# Shaping a nanobody against 7,8-dihydroneopterin aldolase

The target is 7,8-dihydroneopterin aldolase from Moraxellaceae: MDKVLIEGLRVNAVIGVFDWERQIEQPILIDIVMLVDTRAAAVSDDLNDAVNYALASEQITELTQSLQPQLLETLADRLAEMLLNNYPTVESVQVRVKKPLAVKSAQAVGIEIIRERHALLARSGK

The starting nanobody, numbered straight along its chain: QVQLVESGGGLVQVGGSLRLSCVVSGSVRFINLMGWYRQAPGKRREMVADINYNGRTEYAGSVKGRFTISRDNAKKTSYLQMNNVKPEDTGVYYCRLNYLEIYWGQGTQVTVSS

Here is the predicted structure of the unmutated complex.
Amino acid sequence: MDKVLIEGLRVNAVIGVFDWERQIEQPILIDIVMLVDTRAAAVSDDLNDAVNYALASEQITELTQSLQPQLLETLADRLAEMLLNNYPTVESVQVRVKKPLAVKSAQAVGIEIIRERHALLARSGK
Amino acid sequence: QVQLVESGGGLVQVGGSLRLSCVVSGSVRFINLMGWYRQAPGKRREMVADINYNGRTEYAGSVKGRFTISRDNAKKTSYLQMNNVKPEDTGVYYCRLNYLEIYWGQGTQVTVSS
């Protein structure tokens, strides 16, 4: 299965549980892997047949900034849901979100999740 | 606050035409999928048509060739042109926006009379 990648997307946003975190923006590093068949786009050379990763990057930035979540888990889950809902040809999405400034002695701390389309539908009920 | 307002529903004779509109209001910037769904009494809500940011369209088989979806990205509006309507097209039509989350309009009734 082919992969569409967004790597190293940097977003300044409010995230965290502590009162001081709620008052500032901090950098969040986001990596996305979308599993999708790219053969139709390769044949047609038409953006209509491809995942618009530039648009997806804008949507990721906007959600990250508007959500202001406490937990990385919440952010990652919402990003995965949004991408699956917006890009119906994507079968699976991997989302990695990291806080590079949270632990001084680490390059970053974060989580990485995988969400699949069929699991999203079963969970939603909406 | 994101709100979707449908308009253009009503009574239409078999074989006639009707145009539905959905206007997105609120602070909304990057919309990929806009769509139309419908629900007849006692039936499940079903997809009618969708259109992505670049203009790619998909249609339910039952409406293909009769209905046309379009969008105006500047006005944040989608349109559903319904031509050659049939009694089976009767139902409540909902616009759907796949944005940061999924939003639905309140629905507009379309009734096809013989």
């Amino acid at each position: 299965m082919d992969k569409v990648l967004i790597e190293g997307l940097r977003v300044n946003a409010v995230i965290g549980v502590f009162d001081w975190e709620r008052q500032i923006e901090q950098p969040i590093l986001i990596d996305i892997v979308m599993l999708v068949d790219t053969r139709a786009a390769a044949v047609s050379d038409d953006l209509n047949d491809a995942v618009n990763y530039a648009l997806a990057s804008e949507q990721i930035t906007e959600l990250t900034q508007s959500l202001q979540p406490q937990l990385l888990e919440t952010l990652a889950d919402r990003l995965a849901e949004m991408l699956l809902n917006n890009y119906p040809t994507v079968e699976s999405v991997q989302v990695r979100v990291k806080k590079p400034l949270a632990v001084k002695s680490a390059q970053a701390v974060g989580i990485e999740i995988i969400r699949e389309r069929h699991a999203l539908l079963a969970r939603s009920g909406k | 606050q994101v709100q979707l307002v449908e308009s253009g529903g009503g009574l239409v004779q078999v074989g006639g035409s009707l145009r539905l509109s959905c206007v997105v209001s609120g602070s909304v910037r990057f919309i990929n999928l806009m769509g139309w769904y419908r629900q007849a009494p006692g039936k499940r809500r079903e997809m009618v048509a969708d259109i992505n940011y670049n203009g790619r369209t998909e249609y339910a088989g039952s409406v293909k060739g009769r209905f046309t979806i379009s969008r105006d990205n500047a006005k944040k509006t989608s349109y559903l042109q319904m031509n050659n309507v049939k009694p089976e097209d009767t139902g409540v039509y909902y616009c759907r926006l796949n944005y940061l989350e999924i939003y639905w309009g309140q629905g507009t009734q379309v009734t096809v009379s013989s």

Every structure and change in binding described here is a prediction, and none has been measured.

## The three CDR loops

True or false: S27->I, L33->S and Y99->R together would boost the binder's affinity? False; predicted affinity drops sharply. In the starting design, our first template, binder S27 grazes target E62, L33 rests against target N86 and P88, and Y99 hydrogen-bonds to target E62 and, through its backbone, N86. The variant cannot be placed reliably, and no single mutation can be blamed.

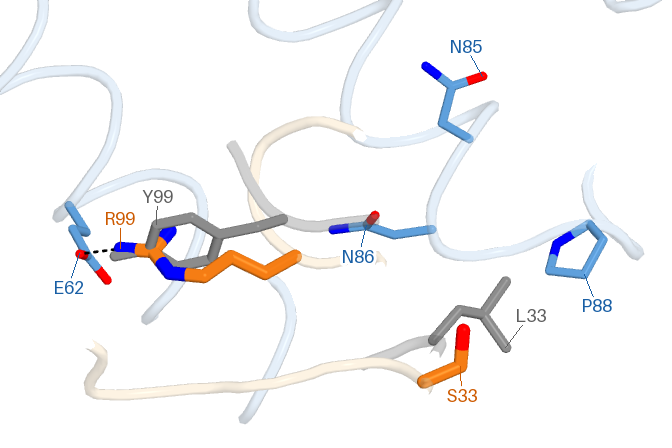
Y99->R and L33->S near target E62, N86 and P88, with old side chains in gray, new ones in orange and target residues in blue. The close-ups each come from a single predicted structure, whose polar contacts are dashed; the text counts only contacts that most of the models share.

What do R56->H, N98->L and I102->T do to target engagement? They probably weaken it greatly. In the template, binder R56 lies against target N48, while N98 and I102 meet target N85. Leucine cannot copy the hydrogen bond from N98 to that residue's backbone, which may contribute, but the variant has no dependable pose to inspect.

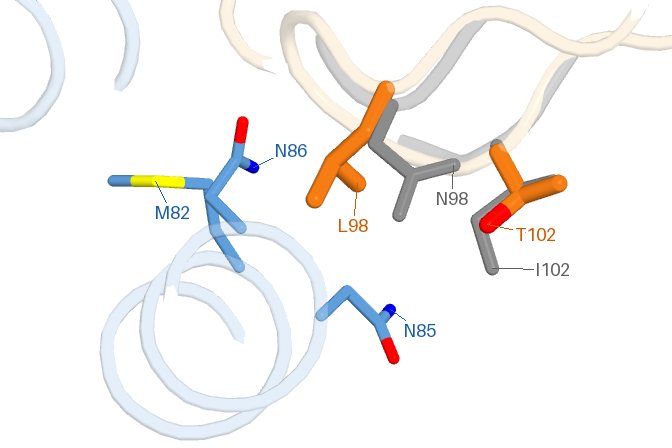
N98->L and I102->T overlaid on the template's pose, near target M82, N85 and N86.

If we make T57->A, do we lose affinity? No, predicted affinity holds about level. Neither side chain makes lasting contact with the target from this CDR2 position. The template keeps T57.

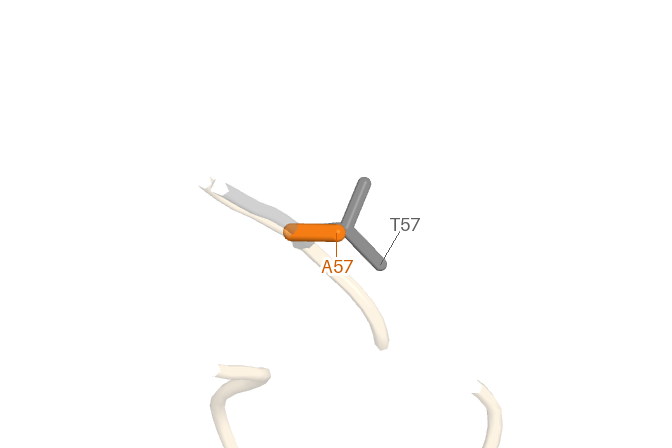
T57->A, with no target residue close enough to draw.

Is it true that F30->S, I31->M and N54->Q would raise affinity? Yes, predicted affinity goes up. Binder F30 lays its ring against target L55, E58 and E62. Serine lets go of L55, keeps the backbone hydrogen bond to target Q59 and adds a hydrogen bond to E62, so a small polar group may suit this acidic patch.

Binder M31 brushes target L55 as well as the Q59 that isoleucine reached, and the longer Q54 extends its contact from target L47 to target N48 and N52. The credit can't be divided here, and all three mutations enter the template.

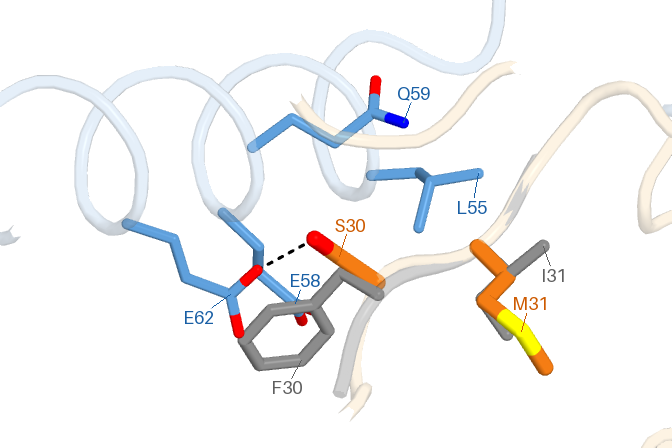
F30->S and I31->M beside target L55, E58, Q59 and E62.

## CDR3 and the edge of CDR1

How would Y99->R, L100->M and I102->F affect engagement? It probably becomes much weaker. In the template, binder Y99 bonds to target E62 and N86, L100 nestles against target Q59, E62 and L63, and I102 touches target N85. Reshaping all three leaves no trustworthy pose, so their separate effects are unknown.

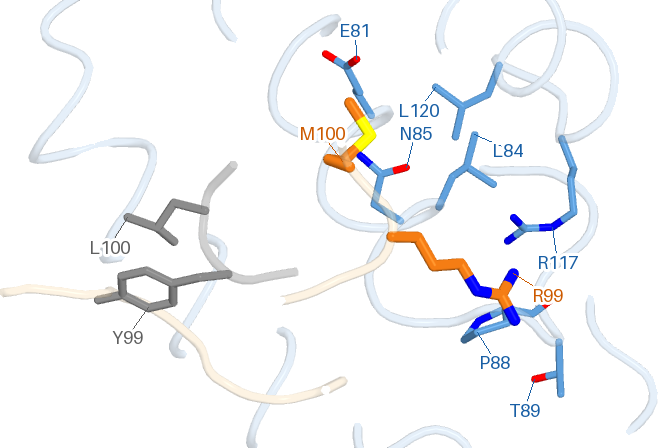
L100->M and Y99->R overlaid on the template's pose, with target E81, L84, N85 and P88 among the residues drawn.

Does Y99->E alone cost us affinity? Yes, predicted affinity falls steeply, and the binder finds no convincing placement. Binder Y99 can donate a hydrogen bond to target E62, whereas glutamate would bring one negative charge toward another. Since arginine also accompanies large losses, though in combinations, the tyrosine's shape and hydroxyl may matter beyond charge.

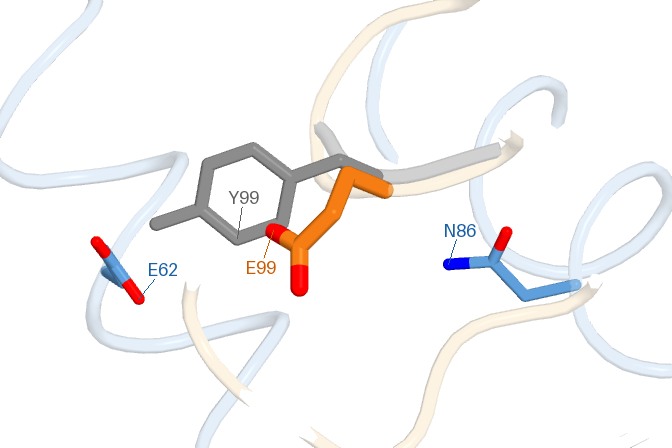
Y99->E near target E62 and N86.

True or false: L33->S by itself would strengthen binding? True, predicted affinity rises. Binder L33 touches target P88, while serine makes no steady contact. Its neighbor N32 gives up target L55 and a bond to the N86 backbone, and trades its packing against target Y87 for a hydrogen bond. In CDR2, binder N52 gains a hydrogen bond to target N48, and R56 a salt bridge to target D46.

Removing bulk may let the loops settle into better polar pairings. S33 joins the template, and the first trial's loss now seems more likely to stem from the other mutations.

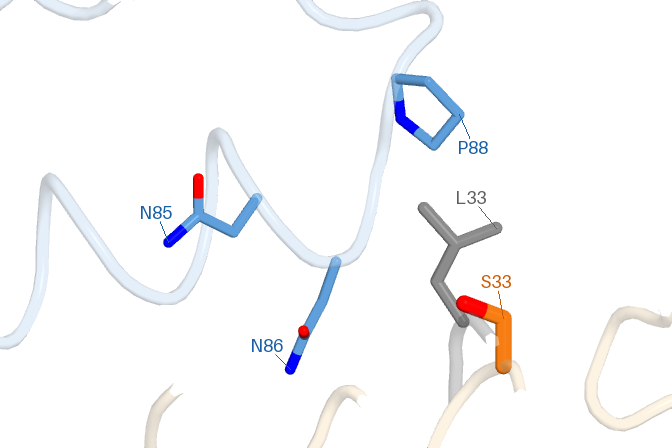
L33->S near target N85, N86 and P88.

What should we expect from I102->V? Probably no real change in engagement. Valine, one carbon shorter, rests against target N85 just as isoleucine does, although binder S30 loses its contact with target E58. The template retains I102.

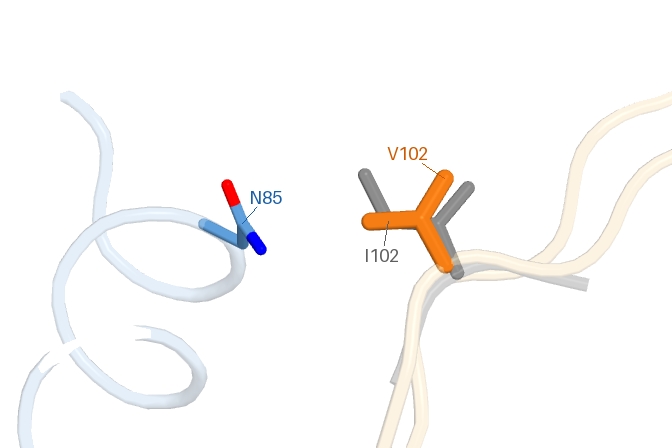
I102->V beside target N85.

If we make L100->Y, does affinity suffer? Yes, heavily, according to the prediction. Binder L100 fits against target Q59, E62 and L63, and the tyrosine variant has no reliable pose. A rigid ring with a polar tip may be too large for the space leucine fills.

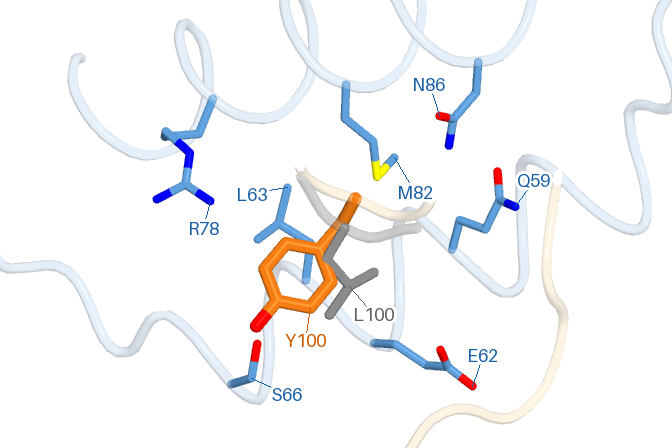
L100->Y overlaid on the template's pose, among target Q59, E62, L63, S66 and M82.

## The target's acidic patches and their neighbors

True or false: S30->F, M31->I and T57->I would improve affinity? False; predicted affinity is far lower. Phenylalanine regains target L55 but loses the side-chain and backbone hydrogen bonds that binder S30 makes to target E62. Binder I31 only skims target Q59, and position 57 stays clear of the target.

Elsewhere, binder N32 and R56 exchange their links to target Y87 and D46 for bonds to the target backbone. The lost polar pairings plausibly matter, but the mutations aren't separated.

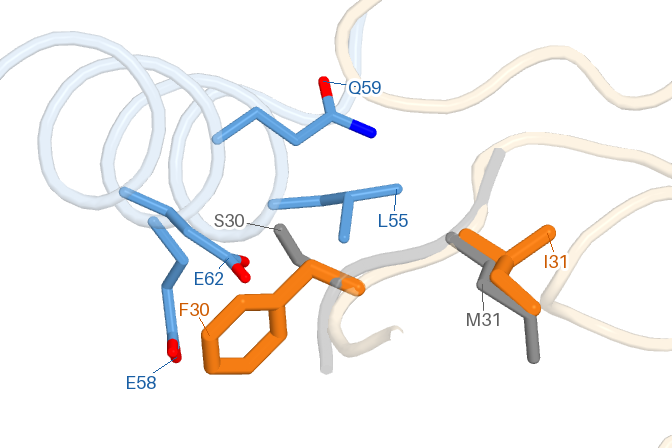
S30->F and M31->I beside target L55, E58, Q59 and E62.

What happens to engagement with S30->F, M34->E and T57->I? It probably weakens a great deal, and no credible pose emerges. Phenylalanine again removes the hydroxyl that binder S30 offers target E62. Binder M34 and T57 have no steady target contacts, but position 34 usually points into a nanobody's core, where a charge could disturb the fold.

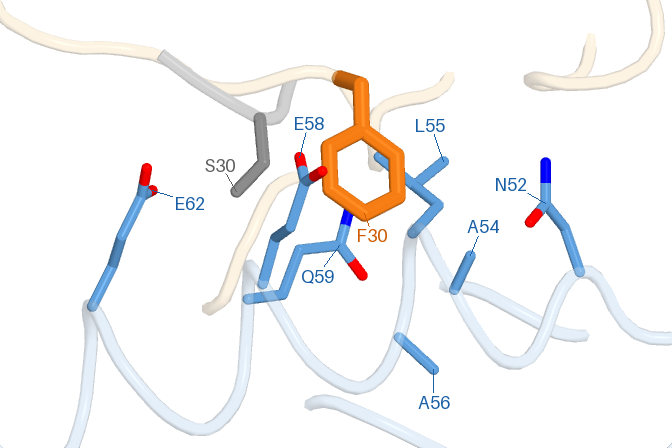
S30->F overlaid on the template's pose, near target L55, E58, Q59 and E62.

Do we give up affinity with R29->L, Y99->S and E101->D? Yes, the predicted loss is large. In the template, binder R29 forms a salt bridge with target E62, Y99 hydrogen-bonds to that same residue, and E101 pairs with target R78. Leucine has no charge, and serine and aspartate have less reach. Any of these could matter, and the variant's placement is too uncertain to tell.

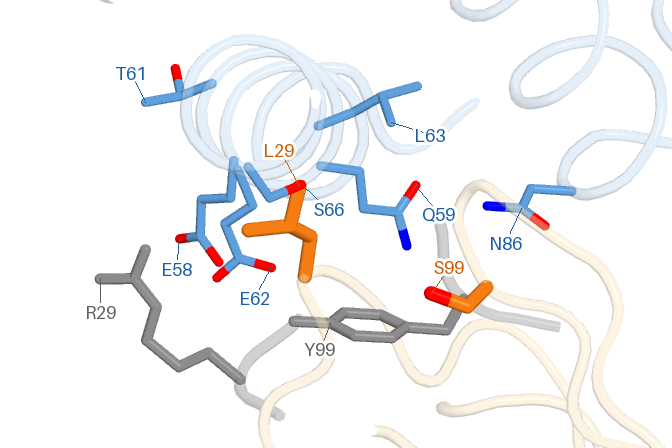
Y99->S and R29->L overlaid on the template's pose, near target Q59, E62 and N86.

Is it true that R29->K, R56->K and I102->P would boost affinity? No, predicted affinity plunges, and the binder adopts a different pose. The template's R29 pairs with target E62 and its R56 with target D46 and D49. In the variant, K29 has no steady partner, K56 meets target Q107, and P102 touches target W20 where isoleucine touched N85. Keeping the charges is not enough in this combination: lysine lacks arginine's broad hydrogen-bonding head, and proline may distort CDR3.

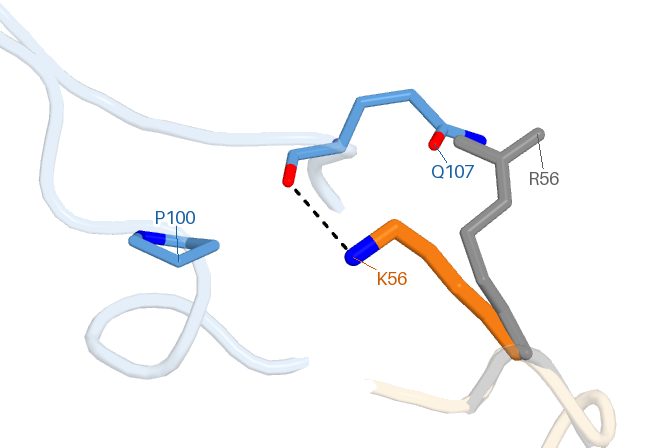
R56->K near target P100 and Q107, with the template laid onto the variant's pose.

What does S30->L mean for engagement? Probably a weaker grip. Like binder S30, leucine touches target E58 and bonds through its backbone to target Q59, but the hydrogen bonds to target E62 disappear. A new bond from binder R56 to the backbone of target N48 doesn't appear to compensate. This lone mutation suggests that position 30 benefits from bonding to E62.

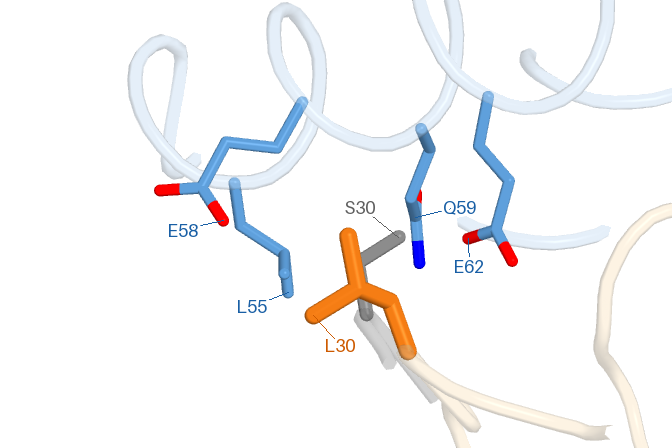
S30->L beside target L55, E58, Q59 and E62.

If we make S30->A, Y99->S and E101->S, do we lose affinity? Yes, predicted affinity falls a long way. The trimming removes binder S30's hydroxyl and Y99's ring, both directed at target E62, along with the charge that pairs E101 with target R78. These losses may add up, though no settled pose is available to show it.

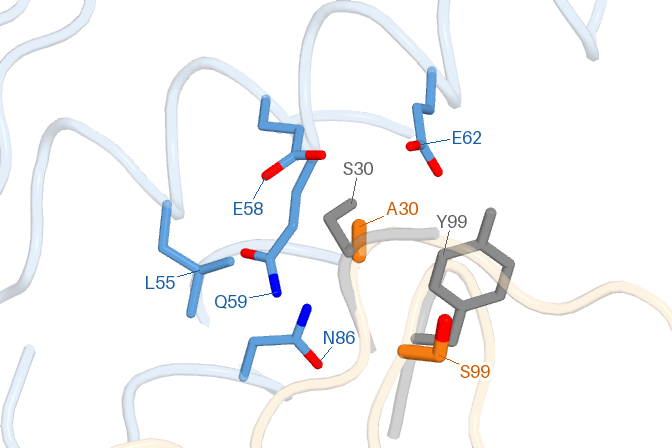
S30->A and Y99->S near target E58, Q59, E62 and N86.

True or false: S30->N would increase affinity? False; predicted affinity stays about level. Asparagine preserves binder S30's hydrogen bonds to target Q59 and E62, and adds packing against target L55 and E62 without clear benefit. It is close to leucine in size, so hydrogen bonding probably explains the difference between them. The template keeps S30.

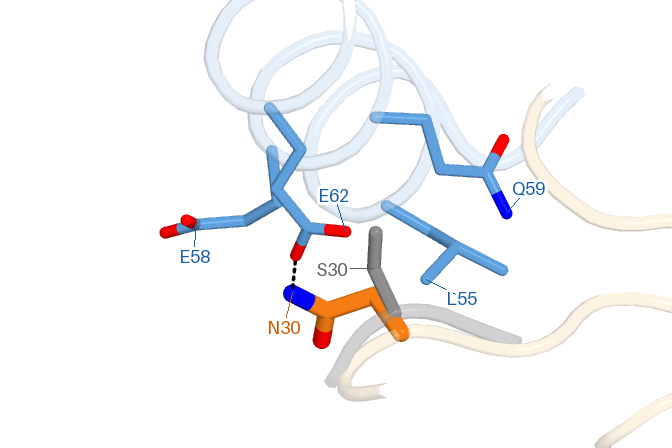
S30->N beside target L55, E58, Q59 and E62.

How does engagement respond to S30->E, Y53->R and L100->M? It is probably far weaker, with no pose to rely on. Glutamate puts a negative charge where binder S30 meets target E58 and E62. Arginine replaces the Y53 ring lying against hydrophobic target L55, and methionine alters L100's fit against target L63. The charge mismatch is a reasonable suspect, but it isn't tested alone.

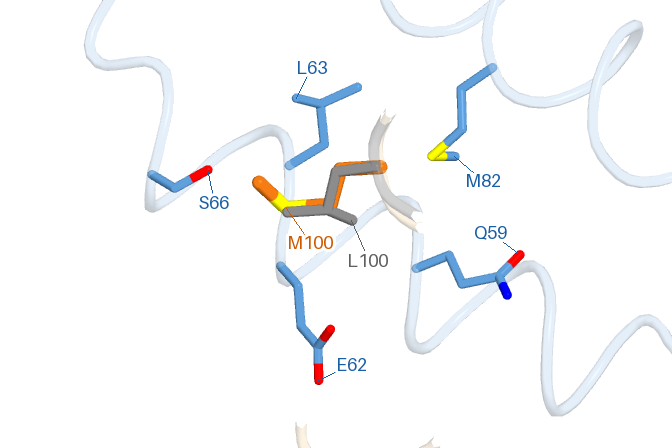
L100->M overlaid on the template's pose, among target Q59, E62, L63, S66 and M82.

## What this target wants

The best design carries F30->S, I31->M, L33->S and N54->Q. It is predicted to bind far better than the start, with moderate confidence in the modelled interface.

Its sequence: QVQLVESGGGLVQVGGSLRLSCVVSGSVRSMNSMGWYRQAPGKRREMVADINYQGRTEYAGSVKGRFTISRDNAKKTSYLQMNNVKPEDTGVYYCRLNYLEIYWGQGTQVTVSS

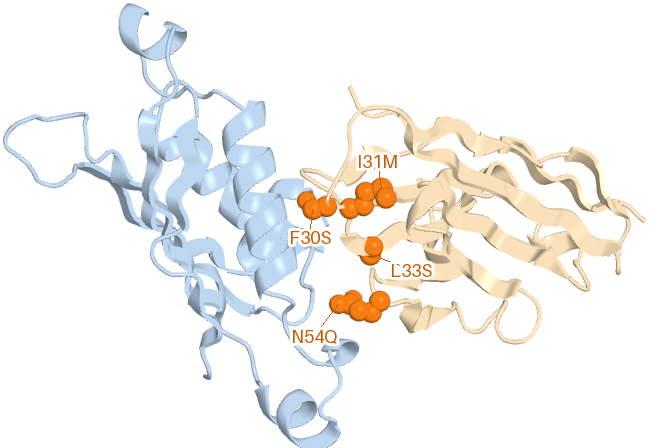
The final complex, with the target in pale blue, the binder in pale orange and side chains that differ from the start as orange spheres.

The predictions favor surrounding target E62 with polar partners: arginine at binder position 29, serine or asparagine at 30, and tyrosine at 99. They also favor leucine at 100, against target Q59, E62 and L63, and serine over leucine at 33. Position 102 accepts isoleucine or valine, and 57 accepts threonine or alanine.

Around that center, binder R56 pairs with target D46 and D49, E101 with target R78, and N98 with the backbone of target N85, while Y53 and Q54 cover target L55 and L47. These contacts look worth keeping, though none is tested by a lone mutation.

The predictions argue against greasy bulk at binder position 30, glutamate at 99 and tyrosine at 100. Even a swap that keeps a charge deserves caution when it alters the reach or shape of a salt bridge.